How can an antibody cover a patch of oily side chains while also satisfying the charges around it? This site on peptidyl-prolyl cis-trans isomerase C poses that problem, mixing methionines, leucine and aromatic rings with lysines and acidic residues. Every structure and binding outcome here comes from computation, not from experiment.

Target sequence: MASKVRASHILVKTEAEAKAVLGNLRAGDDFATVAKKFSTCPSGKKGGDLGWFGKGMMVKEFEDAAFKAKVGEIVGPVKTKFGYHLIKVTETK

Starting antibody Fv: VH: EVTLKESGPALVKPTQTLTLTCTFSGFSDDVFSTLVGWIRQPPGKALEWLANIYYDDRKDYNPSLKNRLTISKDTSKNQVVLTMTNMDPVDTATYYCARREPFEGFVWGQGTMVTVSS VL: DIQMTQSPSSLSASVGDRVTITCLASEDVYENVAWYQQKPGKAPKLLIYAADVLKSGVPSRFSGSGSGTDYTLTISSLQPEDFATYYCQQYFDLPWTFGGGTKVEIK

Predicted starting complex, target first:
């Protein structure tokens, strides 16, 4: 199992917003572009890139989804205390 | 907004065990949902990481401290507790707790000064 | 252990100067770098995380850059309240390690 992942995310306030954003992503919109437009997280300015992180660095729900996902897969909506996330794992190591 | 406050004795004697608490206040529903760590700073010297405790109760310790450290949570009191055994004058430092804020970095407590002296 | 070599250890500058502080990691830390400001008797205050992301509420004159092993904190126009000691930190691997600090003093 990977000990570190690099992931991007899009954080929005509501499940409805997250489902709409997911629809755009599944229609082929570029993840980084959608993150810049819609994400409420500061990482949105960088296309949602969170960089590399290990276990324990994120909240449980986010960590579980990110470490379970395959590289290139978009997962979500994932509910955390921060809102709803769409997550794309871009690398593992 | 969550705030952190360290508390414990200002003075300990060599060989004694130090117990420090980090108390969380503010919106506390998820205080233990992210990692909490301890860092110390001897006067005029660099910061040194000591220990982390994670949301799932895993723990990591600085290996240079030879198993002198124990970190734990007290969920009934909204506290994280650090113990450090066999204190020595070289352990004189300001001790900080810090909490990981996912997606936004770290939040630090104000620190508590601990002097180890006869 | 990943070492963070911070330079310079001190510098003198005037209000309005551009100040640049560097940290060299002994191995790649994948942009898991934070920068802190510390004033005497106070806790470190987070300025930058993820190498180049400005913490909310921190003035825009602070910026971070870098990748791989080389990281930089820049203050574009030094203000009176910026005279302090600055630290870098890597949080990629345990033990987390800090640079030795840079004391920024009034010229």
């Amino acid at each position: 199992m990977a000990s570190k992942v690099r992931a991007s995310h899009i954080l929005v306030k509501t499940e409805a917003e997250a489902k709409a954003v997911l629809g755009n992503l599944r229609a082929g919109d570029d993840f980084a572009t959608v993150a810049k437009k819609f994400s409420t997280c500061p990482s949105g300015k960088k296309g949602g890139d969170l960089g590399w992180f290990g276990k324990g660095m994120m909240v449980k729900e986010f960590e579980d989804a990110a470490f379970k996902a395959k590289v290139g897969e978009i997962v979500g909506p994932v509910k955390t205390k921060f809102g709803y996330h769409l997550i794309k794992v871009t690398e593992t190591k | 907004e969550v705030t952190l406050k360290e508390s414990g004795p200002a003075l300990v004697k060599p060989t004694q065990t130090l117990t420090l608490t980090c108390t969380f206040s503010g919106f506390s529903d998820d205080v233990f949902s992210t990692l909490v760590g301890w860092i110390r700073q001897p006067p005029g010297k660099a910061l040194e990481w000591l220990a982390n405790i994670y949301y799932d109760d895993r723990k990591d310790y600085n290996p240079s401290l030879k198993n002198r450290l124990t970190i734990s949570k007290d969920t009934s009191k909204n506290q994280v507790v650090l113990t450090m055994t066999n204190m020595d004058p070289v352990d004189t430092a300001t001790y900080y707790c810090a909490r990981r804020e996912p997606f936004e970095g770290f939040v630090w407590g104000q620190g508590t000064m601990v002097t180890v002296s006869s | 252990d990943i070492q963070m070599t911070q330079s310079p250890s001190s510098l003198s500058a005037s209000v309005g100067d551009r100040v640049t502080i560097t940290c060299l990691a002994s191995e790649d830390v994948y942009e898991n770098v934070a920068w802190y400001q510390q004033k005497p008797g106070k806790a470190p205050k987070l300025l930058i995380y993820a190498a180049d992301v400005l913490k909310s509420g921190v003035p825009s004159r602070f910026s971070g850059s870098g990748s791989g092993t080389d990281y930089t904190l820049t203050i574009s126009s030094l203000q009176p309240e910026d005279f302090a000691t600055y630290y870098c930190q890597q949080y990629f691997d345990l033990p987390w390690t800090f640079g030795g600090g840079t004391k920024v003093e009034i010229k």

Binder residues are labelled heavy or light and numbered sequentially along each chain, not by an antibody scheme. In the starting model, the heavy-chain loop CDR-H3 meets the target's hydrophobic patch, while the light chain reaches target Lys4, Lys46 and Trp52. Each variant is made from, and compared with, the baseline, meaning the best design so far.

## Variant 1

What does heavy Phe103Tyr + light Val53Lys do?

Result: It underperforms badly in silico, yielding no reliable pose. In the baseline, heavy Phe103 sits in a largely nonpolar pocket formed by target His9, Cys41, Leu50, Met58, Phe62, Phe82 and His85, while light Val53 grazes target Lys46. Burying a hydroxyl or bringing two lysines together could each be costly, but the pair cannot separate these effects.

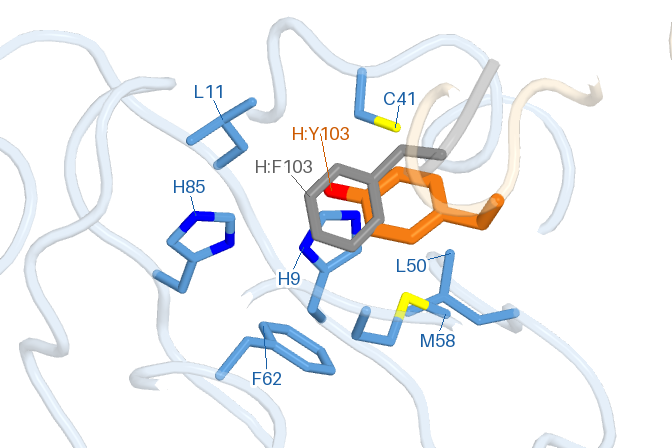
Heavy Phe103Tyr is overlaid on the earlier pose, with the old side chain gray, the new one orange and target residues including His9, Leu50 and Phe62 blue. The close-ups each come from a single predicted structure, whose polar contacts are dashed; some don't hold up in repeat predictions, and the text doesn't count them.

## Variant 2

How does light Asn32Asp + light Leu94Ala fare?

Result: The pair falls far below the baseline, with no dependable placement. Light Asn32 in CDR-L1 hydrogen-bonds to the backbone of target Trp52, whereas light Leu94 has no lasting target contact. Losing the amide's hydrogen-bond donor is a plausible cause, although the alanine may also matter.

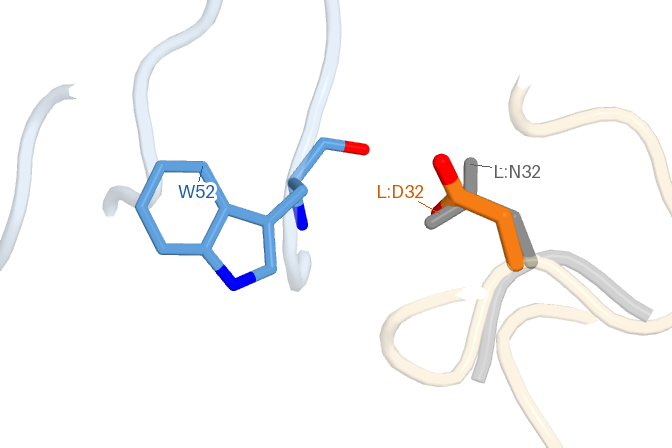
Light Asn32Asp appears beside target Trp52.

## Variant 3

What follows from light Asp93Gln in CDR-L3?

Result: Computed performance is about level, and the edit is not kept. A salt bridge to target Lys4 gives way to a glancing contact, suggesting that this charge pair contributes little overall.

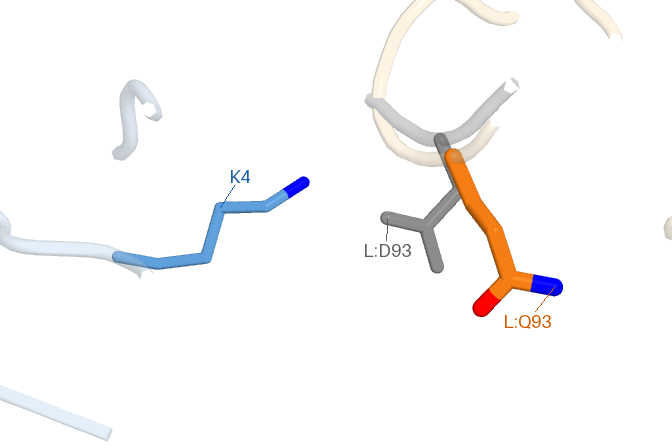
Light Asp93Gln is shown with target Lys4.

## Variant 4

How does heavy Phe103Leu compare?

Result: It underperforms in silico, and its pose is uncertain. Leucine remains hydrophobic, but probably cannot fill the target pocket as the broad, flat phenyl ring does.

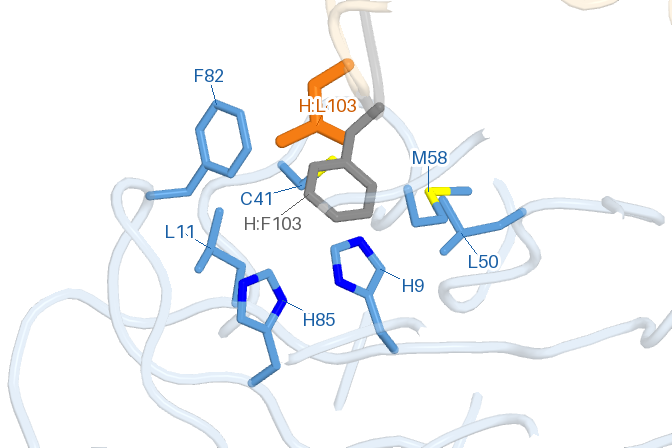
Heavy Phe103Leu appears among target His9, Leu50, Met58 and Phe82.

## Variant 5

What happens with heavy Glu104Tyr in CDR-H3?

Result: This variant outperforms the baseline in silico and is carried forward. Glutamate only brushes target Pro42, whereas tyrosine rests against both target Pro42 and Phe82. An aromatic face suits these nonpolar rings, so the added packing probably helps.

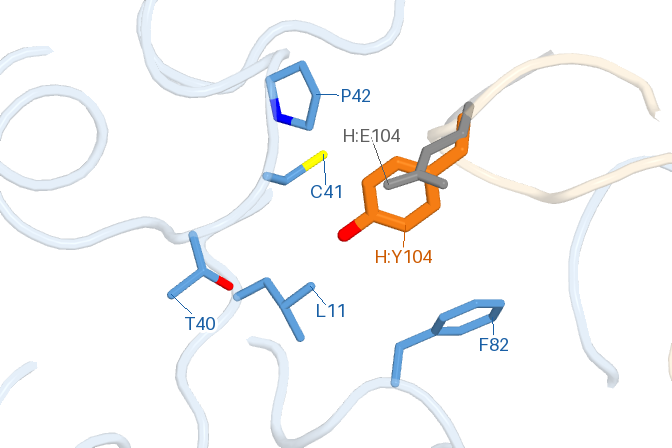
Heavy Glu104Tyr is drawn with target Cys41, Pro42 and Phe82.

## Variant 6

What is the effect of heavy Ser33Phe in CDR-H1?

Result: The design underperforms by a wide margin in silico. Serine hydrogen-bonds to target Lys81, but the variant has no trustworthy pose to compare. The large ring may simply not fit here.

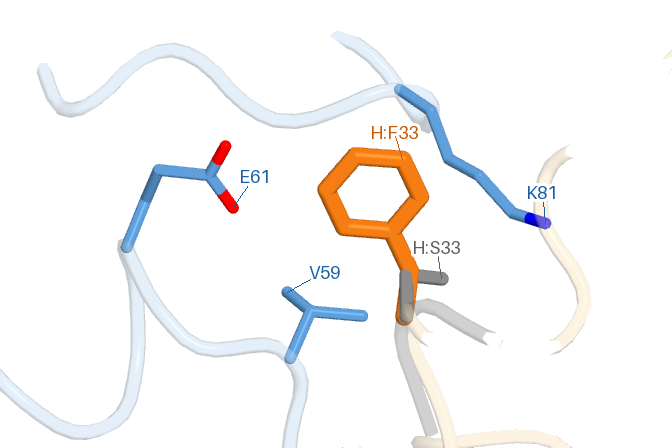
Heavy Ser33Phe is shown near target Val59, Glu61 and Lys81.

## Variant 7

Where does heavy Tyr55Phe + heavy Phe103Ser land?

Result: It lands far behind the baseline, without a convincing pose. Heavy Tyr55 in CDR-H2 lies against target Lys60 and Glu63 and hydrogen-bonds to the latter. One edit removes its hydroxyl and the other removes the pocket-filling ring, so either or both could be responsible.

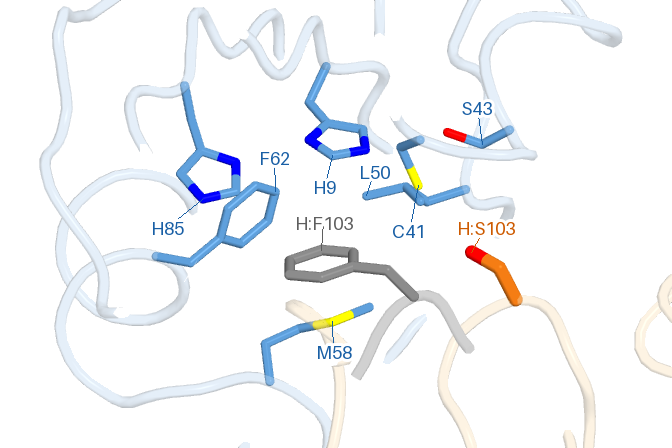
Heavy Phe103Ser appears with target His9, Cys41, Met58 and Phe62.

## Variant 8

What comes of heavy Tyr55Asn + light Phe92Ile?

Result: In silico, the pair greatly underperforms and cannot be placed reliably. The baseline sets heavy Tyr55 against target Lys60 and Glu63, and light Phe92 against target Lys4, which its backbone also hydrogen-bonds. Smaller side chains may lose packing at both spots, though neither edit is isolated.

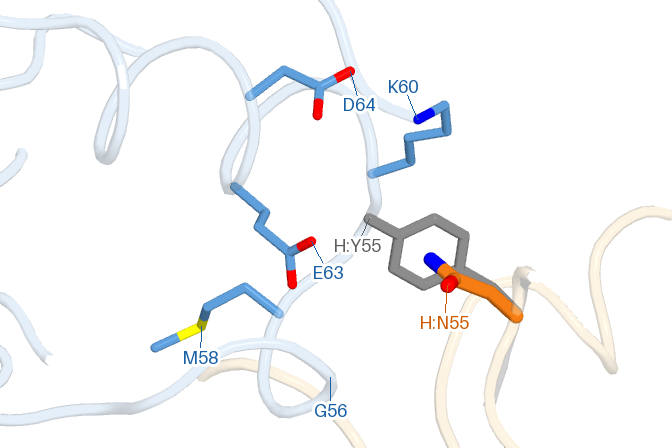
Heavy Tyr55Asn is drawn beside target Gly56, Lys60 and Glu63.

## Variant 9

How does the design respond to heavy Phe103Val?

Result: It underperforms sharply in silico, leaving the pose unresolved. Short, branched valine probably reaches even less of the pocket lining than leucine does, consistent with its larger setback.

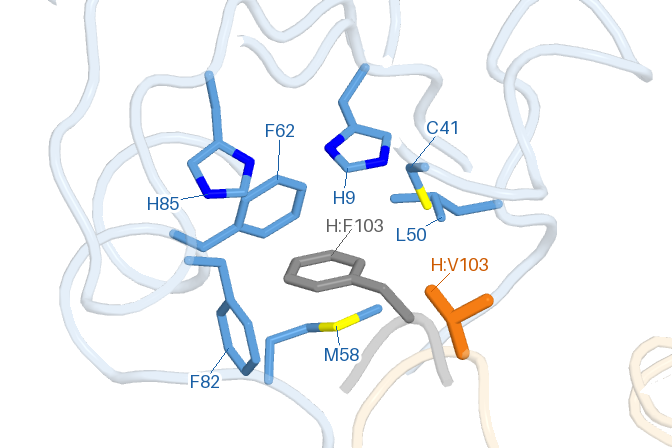
Heavy Phe103Val is overlaid on the earlier pose among target Leu50, Met58, Phe62 and Phe82.

## Variant 10

What does light Tyr91Thr in CDR-L3 change?

Result: Computed performance drops steeply, and no credible pose emerges. The baseline tyrosine leans on target Met57. Aromatic rings pair well with methionine, and threonine is probably too short to substitute.

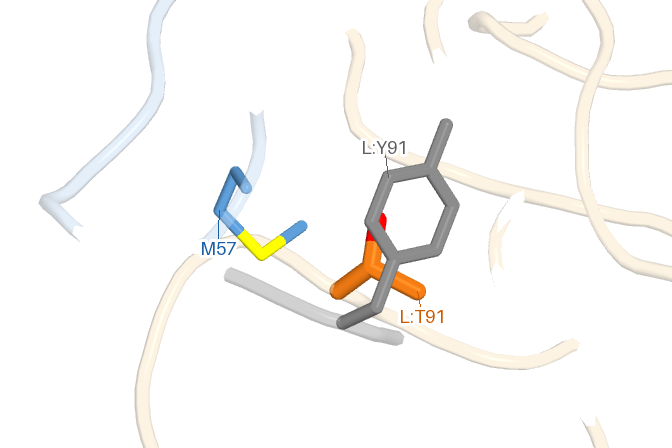
Light Tyr91Thr is shown with target Met57.

## Variant 11

How does heavy Arg100Trp + heavy Tyr104Asp perform?

Result: It strongly outperforms the baseline in silico, and both edits are carried forward. Like arginine, heavy Trp100 lies against target Met57 and hydrogen-bonds to its backbone. Heavy Asp104 gives up the packing on target Pro42 and Phe82, and light Trp96 loses its contact with target Met57.

A neutral indole may suit the methionine better than a charged side chain does. Still, the contacts do not explain the gain, and neither edit alone can take the credit.

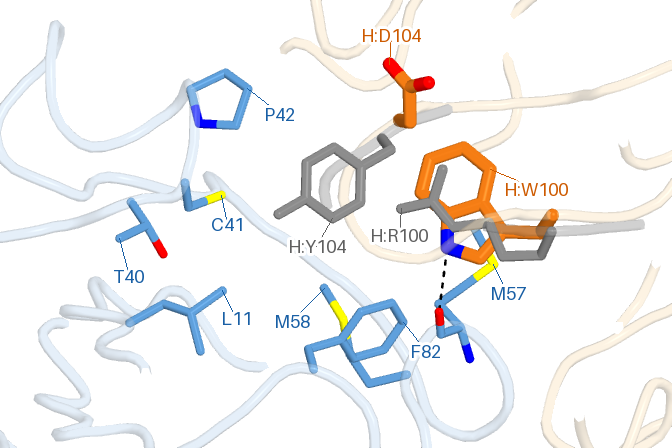
Heavy Arg100Trp + heavy Tyr104Asp appears with target Pro42, Met57, Met58 and Phe82.

## Variant 12

What does light Tyr30Ile do in CDR-L1?

Result: The variant underperforms heavily in silico. Isoleucine keeps the contact with target Trp52 and adds packing against target Lys93, while heavy Pro102 shifts from target Met58 to Val59. Ring-to-ring packing may matter, but these modest changes do not readily explain so large a loss.

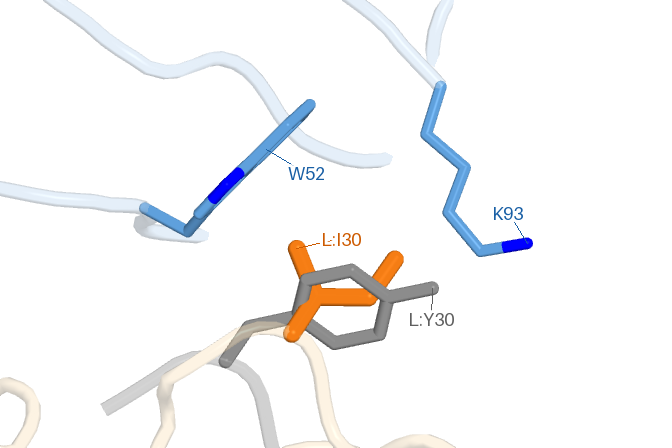
Light Tyr30Ile is drawn with target Trp52 and Lys93.

## Variant 13

Where does heavy Tyr55Gln leave the design?

Result: It trails the baseline by a long way in silico. Tyrosine covers target Gly56, Lys60 and Glu63 and hydrogen-bonds to that glutamate, whereas glutamine merely skims target Lys60. A flexible polar group apparently cannot replace a ring that both packs and positions a hydroxyl.

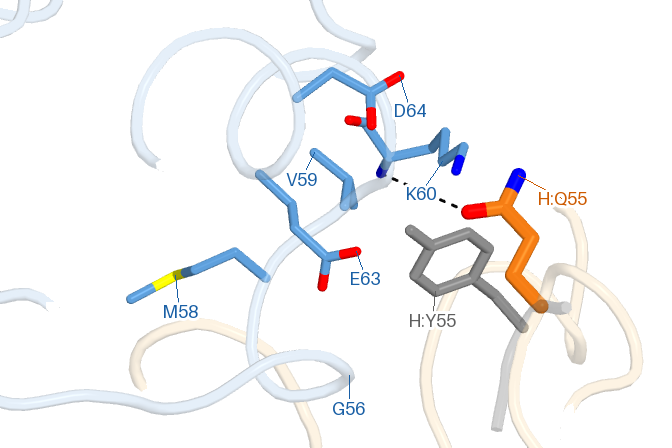
Heavy Tyr55Gln appears near target Gly56, Lys60 and Glu63.

## Variant 14

What happens with light Val53Tyr in CDR-L2?

Result: The edit outperforms in silico and joins the baseline. Where valine hardly reaches target Lys46, tyrosine packs against target Ser43 and Lys46 and hydrogen-bonds to the backbone of target Asp49. Its length and polar tip probably suit this polar stretch.

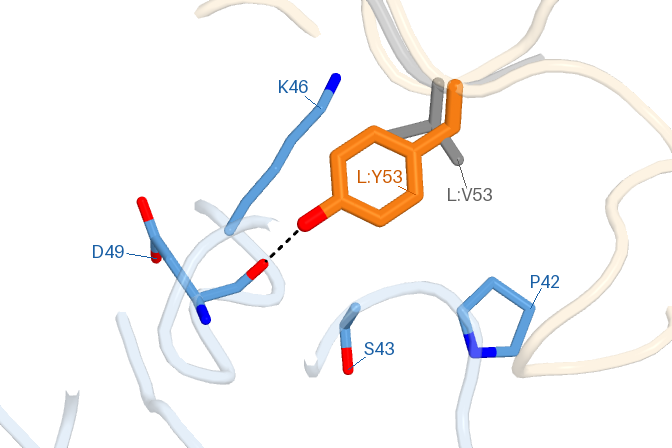
Light Val53Tyr is shown with target Ser43, Lys46 and Asp49.

## Variant 15

How does heavy Ser33Ile fare?

Result: It roughly matches the baseline in silico and is not adopted. The hydrogen bond to target Lys81 is exchanged for packing against target Val59. Heavy Thr34 also gains contact with target Met57 and Met58, and heavy Arg99 no longer sits close to the like-charged target Lys81. The gains and losses may cancel.

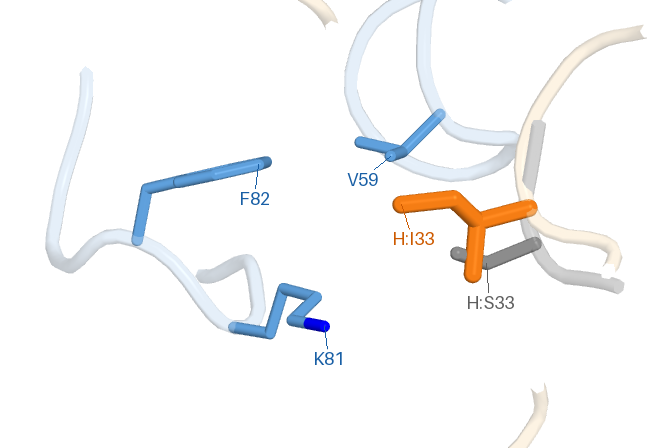
Heavy Ser33Ile is drawn beside target Val59, Lys81 and Phe82.

## The resulting design

The overall best is variant 14, which far outperforms the start in silico and has a confidently predicted interface. Relative to the start, it carries heavy Arg100Trp + heavy Glu104Asp + light Val53Tyr.

Final sequence: VH: EVTLKESGPALVKPTQTLTLTCTFSGFSDDVFSTLVGWIRQPPGKALEWLANIYYDDRKDYNPSLKNRLTISKDTSKNQVVLTMTNMDPVDTATYYCARWEPFDGFVWGQGTMVTVSS VL: DIQMTQSPSSLSASVGDRVTITCLASEDVYENVAWYQQKPGKAPKLLIYAADYLKSGVPSRFSGSGSGTDYTLTISSLQPEDFATYYCQQYFDLPWTFGGGTKVEIK

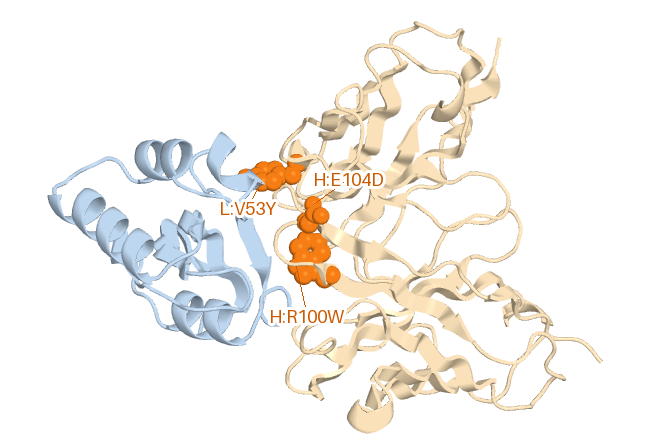
The whole final complex shows the target in pale blue, the binder in pale orange and side chains that differ from the start as orange spheres.

## What this target wants

The predictions favor a phenyl ring at heavy 103 in the hydrophobic pocket, supported by tyrosines: heavy Tyr55 at target Lys60 and Glu63, light Tyr30 at target Trp52, light Tyr91 at target Met57, and light Tyr53 at target Lys46 and Asp49. They also favor heavy Trp100 against target Met57 together with heavy Asp104, tested only as a pair. Keeping light Asn32 and light Phe92 is prudent, though that evidence also comes from paired edits.

There is some freedom at light 93, which accepts glutamine, and at heavy 33, which accepts isoleucine. For predicted binding, avoid a bulky ring at heavy 33, smaller aliphatic side chains at heavy 103, and nonaromatic replacements for the supporting tyrosines, even when their contacts seem to survive.